# A nanobody against UPF0235 protein DIC34_03085

The target is UPF0235 protein DIC34_03085, from an unclassified Treponema.

Target sequence: MISMNQAGDRVLLEVKVVPSASRTEIVGEKDGKLRVRVAAAPEDGKANLELRTFFAKLLGCSKSAAELVRGEKSRIKTLAFPASAAERLQALIGISDTVPPLIHRIEKA

Starting nanobody, numbered sequentially along the chain: QVQLVESGGGLVQAGGSLRLSCAASGFTIYDYAVWWYRQAPGKEREWVAAISAEYGISWYADSVKGRFTISRDNAKNTVYLQMNSLKPEDTAVYYCNVRGEPSGEPPQDYWGQGTQVTVSA

This is the structural model for those sequences.
């Protein structure tokens, strides 16, 4: 089950990056994380930019508001989005009609 | 002037099909995700389907999965929602939405006027 956390005015999403030869797409869930195929190595800044761009366009927020808050060089990454994206994230990850069970304030570096 | 116009709604018997269109003007629909919602009288608006920018990856609510198909025609700057095996429960006003920055302004929602779909038993 993928969980989504609201932290202050932002919503956190954990993703697991799966290397791909072709295109970015959501491919499922494992261990509470959304699996996302990306045509770049997880350690690569190109993968981070691609993830932020993909979700920003999908959710309709600015790319700067789609922030990578953890996992810059890791396959496991945490993205933060404006609270306005929460409803659409819930729709995409199958948590319709369910309020996120945990809300934390995002701590920034 | 960013605009979305839905069309293709109407009255259809249960089991029938309709194809809705969401025609975009003032921006290139390829660059944005398009989300379809519906709202029946006295109910909250509910998400139905979405198609991603560029790659065209689609997602569906469980209630319509297998019956509805979303697609995009970039040459016509239009997104379609093909609705098959319609049920009376599908009766609603259907809206398409783009959320984003087509003019460089802060992100905002752009909605069409809606198109009525009525499915009779």
């Amino acid at each position: 089950m993928i969980s989504m956390n609201q932290a202050g005015d932002r919503v956190l999403l954990e993703v697991k990056v799966v290397p791909s030869a072709s295109r970015t797409e959501i491919v499922g869930e494992k261990d509470g994380k959304l699996r996302v195929r990306v045509a770049a190595a997880p350690e690569d800044g190109k993968a981070n930019l691609e993830l932020r761009t993909f979700f920003a366009k999908l959710l309709g927020c600015s790319k700067s508001a789609a922030e990578l808050v953890r996992g810059e060089k890791s396959r496991i990454k945490t993205l933060a989005f404006p609270a306005s994206a929460a409803e659409r994230l819930q729709a995409l990850i199958g948590i319709s009609d369910t309020v996120p069970p945990l809300i934390h304030r995002i701590e920034k570096a | 002037q960013v605009q979305l116009v839905e069309s293709g709604g109407g009255l259809v018997q249960a089991g029938g099909s309709l194809r809705l269109s969401c025609a975009a003007s003032g921006f290139t629909i390829y660059d944005y995700a398009v989300w379809w919602y519906r709202q029946a009288p006295g109910k909250e608006r509910e998400w139905v389907a979405a198609i991603s920018a560029e790659y065209g990856i689609s997602w569906y609510a469980d209630s319509v999965k297998g019956r509805f198909t979303i697609s995009r025609d970039n040459a016509k700057n239009t997104v379609y929602l093909q609705m098959n095996s319609l049920k009376p429960e599908d009766t609603a006003v259907y809206y398409c939405n783009v959320r984003g920055e087509p003019s460089g302004e802060p992100p905002q929602d752009y909605w069409g006027q809606g198109t009525q779909v009525t499915v009779s038993a």

Nothing here has been measured: all structures and effects on binding are computed.

## Contacts from the three CDRs

Step 1 combines S52N and I57L in the binder's CDR2 with R99P and P107Y in CDR3. Following these replacements, the binder is predicted to bind far less tightly than the starting design. Originally, S52 grazes target L58, I57 rests on target E25, and P107 lies against target C61 and S62. R99 contacts target G60 and R88 and hydrogen-bonds to the backbone of target S84, a bond that proline cannot supply. The variant has no reliable placement on the target, and the loss cannot be assigned to one replacement.

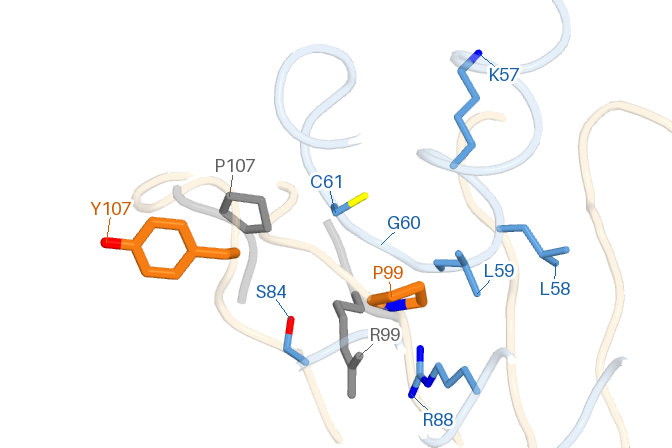
R99P and P107Y, superposed on the earlier pose near target G60, C61, S84 and R88, with old side chains gray, new ones orange and target residues blue. Here and below, any dashes link polar atoms that lie close in one sampled model; the text follows the consensus of the predictions, so the two can differ.

Step 2 makes P102I in CDR3. The predicted affinity of this variant, set against the running best, comes out ahead, and I102 is carried forward. Neither residue touches the target steadily, while binder Y55 loses contact with target T24 and F54, and binder P107 with target C61. The contacts do not explain the gain, though removing proline's ring may let the loop settle differently.

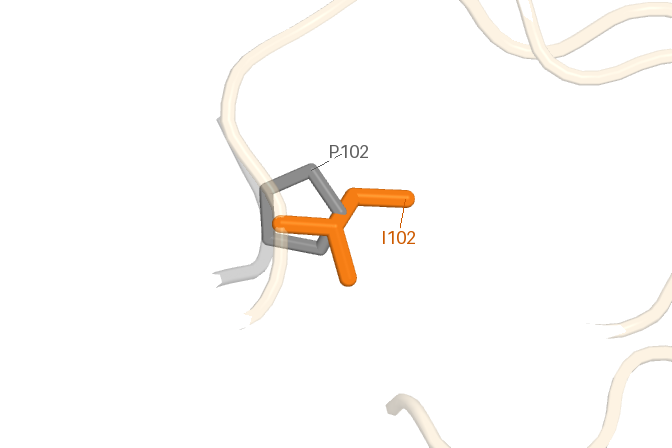
P102I, with no target residue near enough to be drawn.

Step 3 makes A33Y in CDR1. Here the replacement sharply lowers predicted binding and is discarded. The methyl group of A33 sits against L58 on a target helix, whereas the tyrosine variant finds no dependable pose. The likely reason is that this spot has too little room for an aromatic ring.

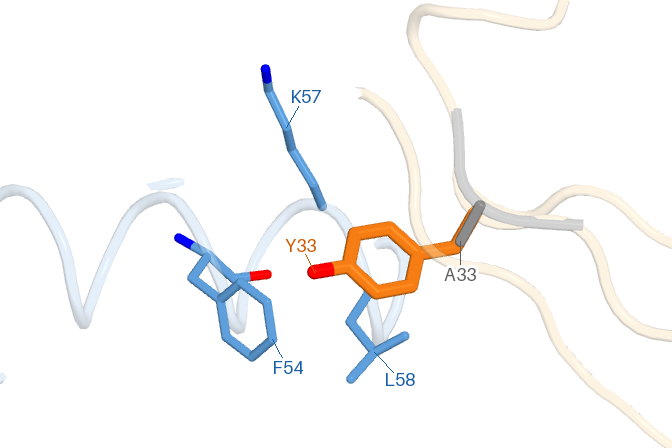
A33Y, superposed on the earlier pose beside target F54, K57 and L58.

Step 4 combines I57L, W59F, R99K and D109A. With these replacements, the binder is expected to hold the target much less tightly, so none is kept. In the running best, I57 touches target E25, W59 spans target I26, L58 and L92, and R99 and D109 both meet target R88. Phenylalanine covers less surface than tryptophan, lysine lacks arginine's flat guanidinium group, and alanine cannot form D109's salt bridge. Any of these could contribute to the uncertain docking.

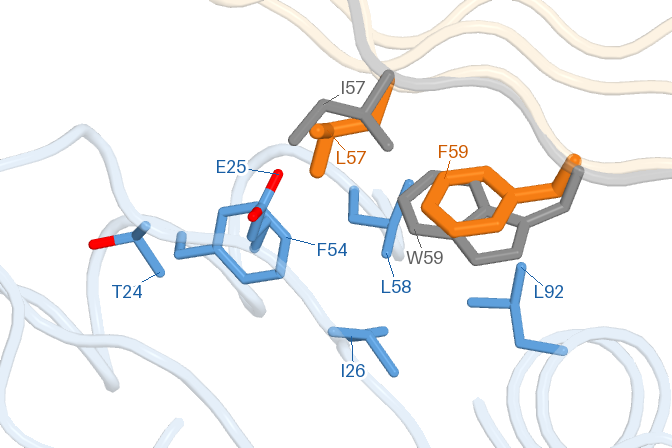
W59F and I57L, superposed on the earlier pose near target E25, I26, L58 and L92.

## CDR2 and the loop contacts on either side

Step 5 makes Y55F in CDR2. Its computed affinity falls behind the running best, and tyrosine stays. Y55 lies against R23 in a target loop, but F55 only brushes it. Since the side chains differ by just a hydroxyl, that polar tip probably helps seat the ring beside the charged arginine.

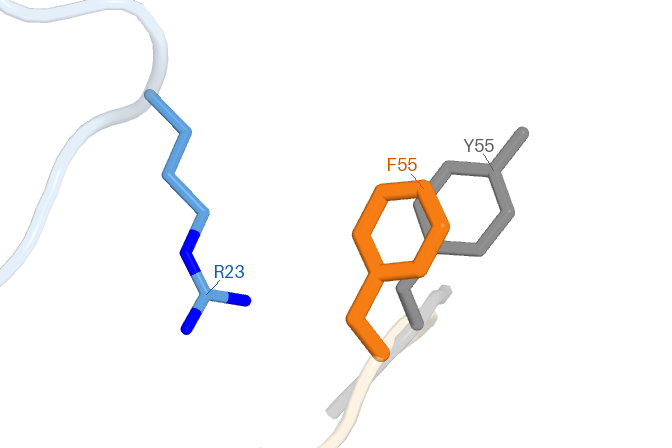
Y55F beside target R23.

Step 6 pairs A53H in CDR2 with P107V in CDR3. Here the pair raises predicted binding and becomes the running best. P107 only skims target G60 and S62, whereas V107 settles against target C61 and S62. H53 gives up alanine's faint contact with target K57. The binder also shifts: its W35, Y37 and E54 gain packing against target A91, R88 and K57 respectively, while its W35, I57 and W59 leave target L92, E25 and I26. Valine's branched side chain plausibly suits the target loop, but its share of the gain is not isolated.

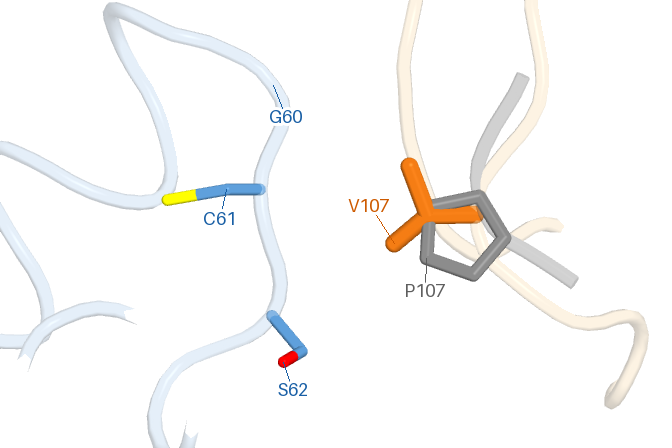
P107V beside target G60, C61 and S62.

Step 7 combines Y32H, S52H, G56D and V107P. Following these replacements, the binder is predicted to bind about as tightly as the running best, which remains in place. Binder positions 32 and 56 make no lasting contact before or after. H52 reaches target K57 and L58, where serine hardly touched L58, but P107 trades target C61 and S62 for a glancing contact with G60. Elsewhere, binder W59 gains target I95, W35 loses its hydrogen bond to the backbone of target L58, and E54 loses packing against target K57. The gains and losses may cancel.

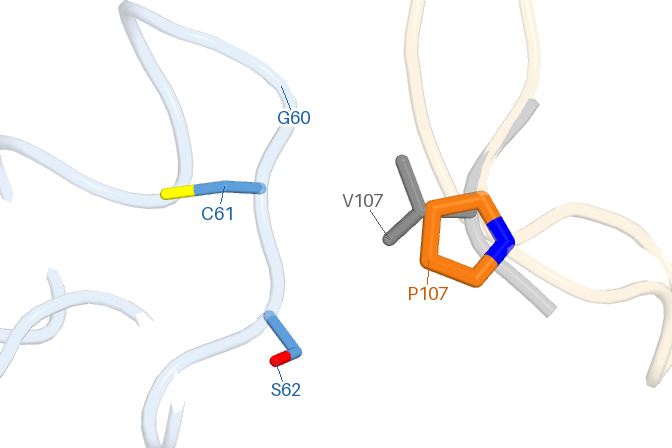
V107P beside target G60, C61 and S62.

## The aromatic residues and their neighbors

Step 8 pairs W35D in CDR1 with W59I in CDR2. The modelled affinity of this variant comes out far behind, and both tryptophans stay. W35 hydrogen-bonds to the backbone of target L58 and leans on target R88 and A91, while W59 covers target L58 and L92. The variant has no trustworthy pose. Shrinking both rings probably uncovers this largely hydrophobic patch between helices, and aspartate brings a charge to it.

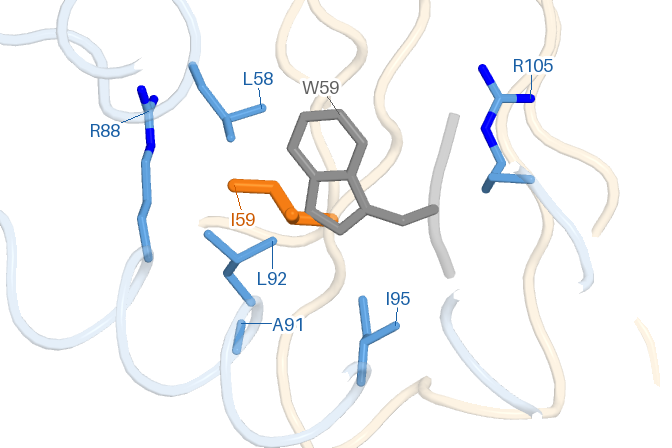
W59I near target L58, A91 and L92.

Step 9 combines Y55W, S58R, R99S and V107G. Here the set greatly lowers predicted binding and is dropped. In the current pose, Y55 contacts target T24, F54 and K57, while binder S58 has no steady partner. Serine is probably too short to replace R99's reach to target S84, and glycine removes the side chain lying on target C61 and S62. The variant cannot be placed with confidence, so the effect of the larger ring at 55 remains unknown.

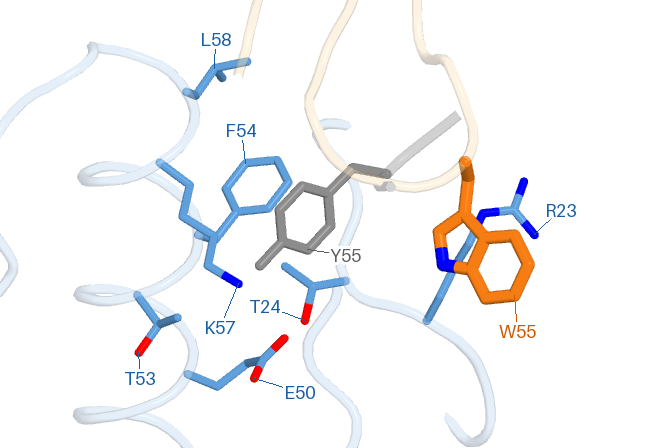
Y55W near target T24, F54 and K57.

Step 10 combines Y32H and V34M in CDR1 with H53A and I57L in CDR2. After these replacements, the binder is expected to bind more tightly, and all are carried forward. Binder positions 32 and 34 stay clear of the target. The restored A53 touches target K57, and L57 lies against target E25 and F54, where isoleucine met F54 and L58. As the pose shifts, binder Y55 regains target R23, and W35 exchanges target A91 for L92 and loses its backbone hydrogen bond. Binder E54 loses packing against target K57. A better fit along CDR2 may account for the gain.

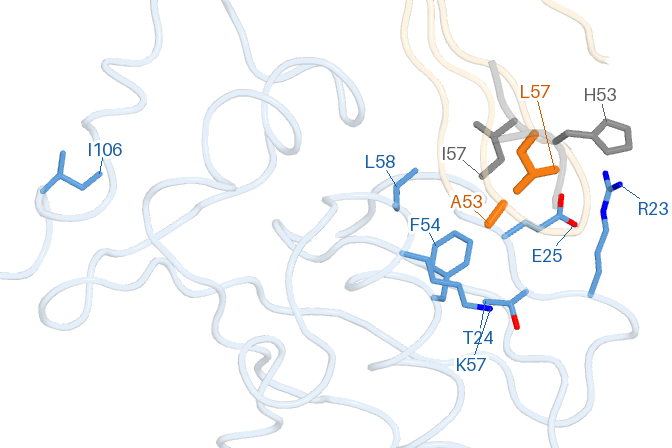
I57L and H53A near target E25, F54, K57 and L58.

## Around target R88 and the helix carrying K57

Step 11 makes R99L in CDR3. Its predicted affinity, set against the running best, is far lower, and it is rejected. R99 lies close to target R88, a pairing of like charges that might seem worth removing. Yet arginine also packs against target G60 and R88 and donates a hydrogen bond to the S84 backbone. Leucine leaves the docking unresolved, suggesting that these contacts outweigh any repulsion.

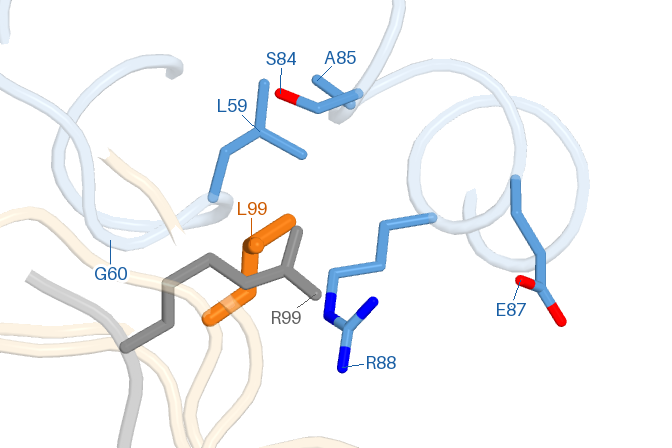
R99L near target G60, S84 and R88.

Step 12 makes R99V. Here valine steeply lowers predicted binding, so arginine stays. Valine is shorter still and cannot donate a side-chain hydrogen bond to target S84, and again no credible pose emerges. Hydrophobic packing alone appears insufficient at this position.

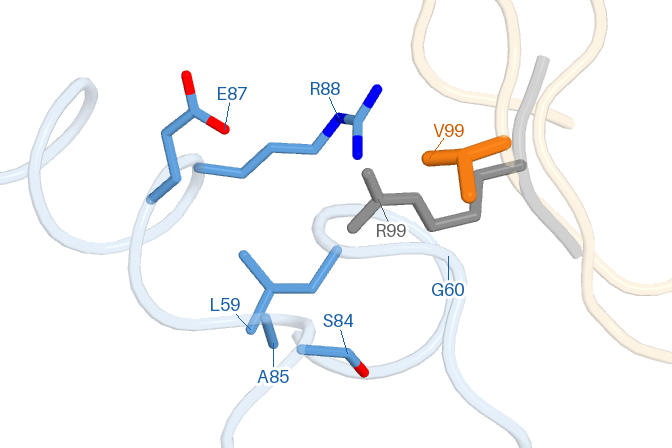
R99V near target G60, S84 and R88.

Step 13 makes L57I in CDR2. Following this reversal, the binder is predicted to bind less tightly, and leucine is retained. L57 touches both target E25 and F54, whereas I57 keeps only E25. Leucine branches farther from the backbone, which may help it reach F54 in this pose. This single replacement supports a contribution from L57 in step 10.

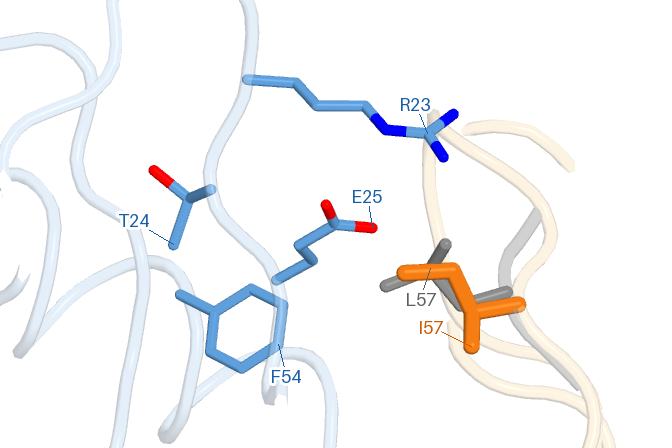
L57I beside target E25 and F54.

Step 14 pairs E54P in CDR2 with G100K in CDR3. The computed affinity of the pair comes out far behind, and neither is kept. Binder E54 forms a salt bridge with target K57, and G100 just grazes target G60. Proline removes the negative charge, while lysine adds bulk and positive charge next to binder R99. Either could explain the lack of a settled pose.

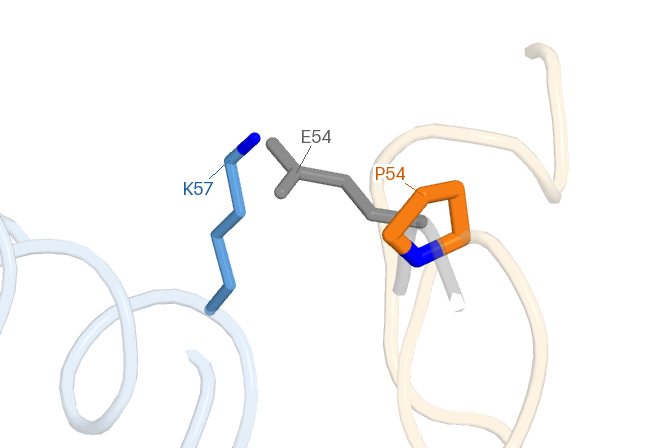
E54P beside target K57.

Step 15 pairs L57I with R99A. Here the replacements lower predicted binding severely and are discarded. The variant has no convincing pose, so neither L57's contacts with target E25 and F54 nor R99's with G60, S84 and R88 are recovered. L57I alone costs less, which points to the truncated arginine as the larger problem.

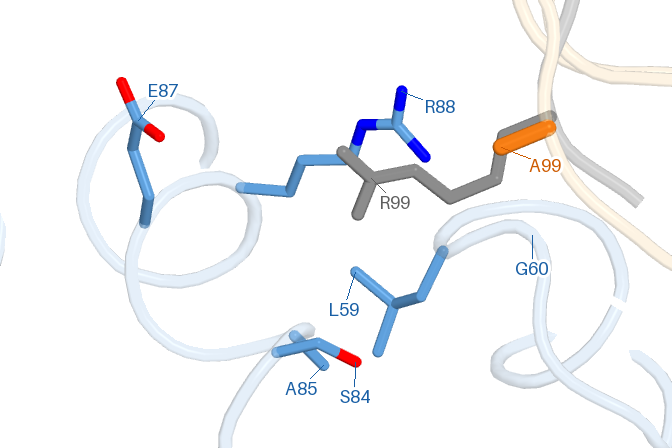
R99A near target G60, S84 and R88.

Step 16 combines Y55E, L57Y, N97S and R99P. With these replacements, the binder is expected to bind far less tightly, and the running best stands. In a shifted pose, E55 scarcely touches target R23, and Y57 leaves target E25 and F54 for E107 and K108. S97 loses asparagine's hydrogen bond to target R88. P99 still meets target G60 and R88 but has no bond to S84. Binder W35 regains its bond to the target L58 backbone, but Y37 loses packing against target R88, and A53 and E54 lose their packing and salt bridge with target K57. The missing polar links probably matter.

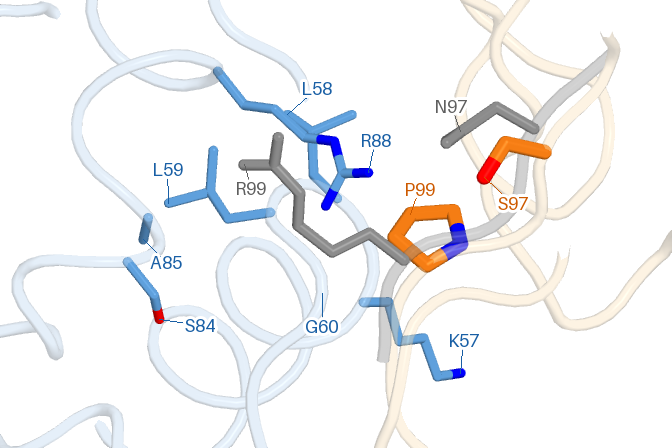
R99P and N97S near target G60, S84 and R88.

Step 17 combines Y55G, R99K, V107I and D109S. This variant's predicted affinity trails the running best by a wide margin, so it is set aside. Glycine removes the ring beside target R23, isoleucine enlarges the side chain on target C61, and serine forfeits the salt bridge to target R88. No reliable pose remains. As in step 4, lysine at 99 comes with the loss of D109, so its own effect is unknown.

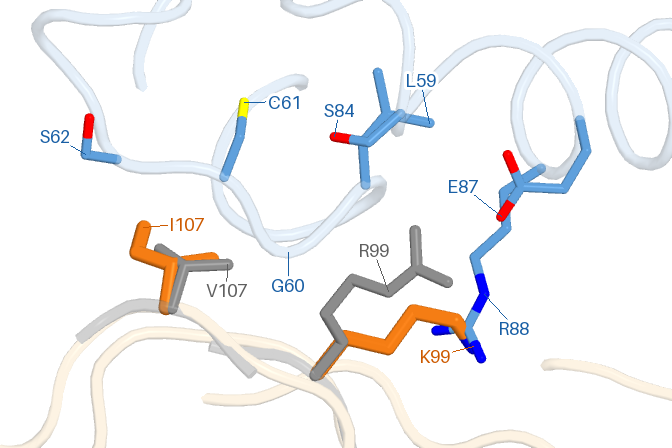
R99K and V107I, superposed on the earlier pose near target G60, C61, S84 and R88.

Step 18 pairs G100F with D109E in CDR3. Here the pair greatly lowers modelled binding and is not kept, and its placement is uncertain. Phenylalanine may crowd the loop where glycine skims target G60. Glutamate preserves the charge, but its extra length may misalign the salt bridge to target R88.

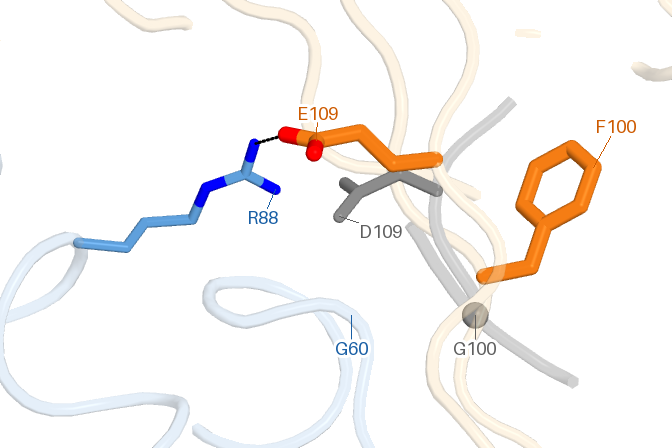
D109E and G100F near target G60 and R88.

## What this target wants from a binder

The best design comes from step 10 and differs from the start by Y32H, V34M, I57L, P102I and P107V. Its predicted binding is far better than the start's, with moderate confidence in the interface.

Final sequence: QVQLVESGGGLVQAGGSLRLSCAASGFTIYDHAMWWYRQAPGKEREWVAAISAEYGLSWYADSVKGRFTISRDNAKNTVYLQMNSLKPEDTAVYYCNVRGEISGEPVQDYWGQGTQVTVSA

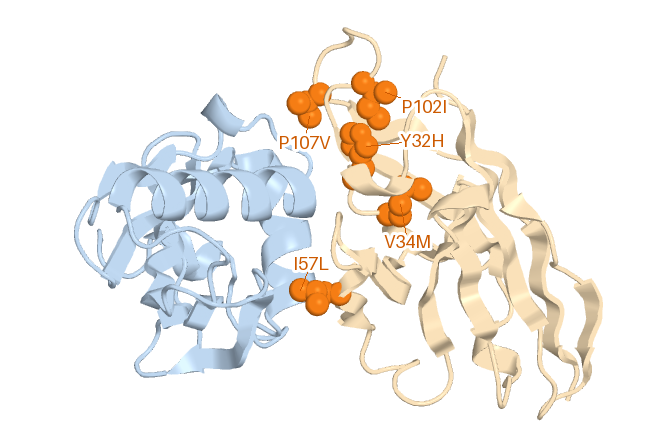
The final complex, with the target pale blue, the binder pale orange and side chains that differ from the start as orange spheres.

The predictions favor surrounding target R88 with hydrogen bonds from binder Y37 and N97, a salt bridge from D109, and packing from R99, which also reaches the target S84 backbone. Every variant lacking R99 fares far worse, despite the like charges.

They also favor aromatic cover from binder W35, W47 and W59 over target L58, A91 and L92, with a small alanine at 33. In CDR2, the preferred design has alanine at 53 and glutamate at 54 facing target K57, tyrosine at 55 beside target R23, and leucine at 57 against target E25 and F54. Valine at binder 107 rests on target C61, and isoleucine at 102 helps without a steady contact.

On single replacements, the predictions argue against tyrosine at 33, short hydrophobic residues at 99, phenylalanine at 55 and isoleucine at 57. Shrinking W35 and W59, enlarging G100 and altering E54 or D109 also look unfavorable, although these appear only in combinations.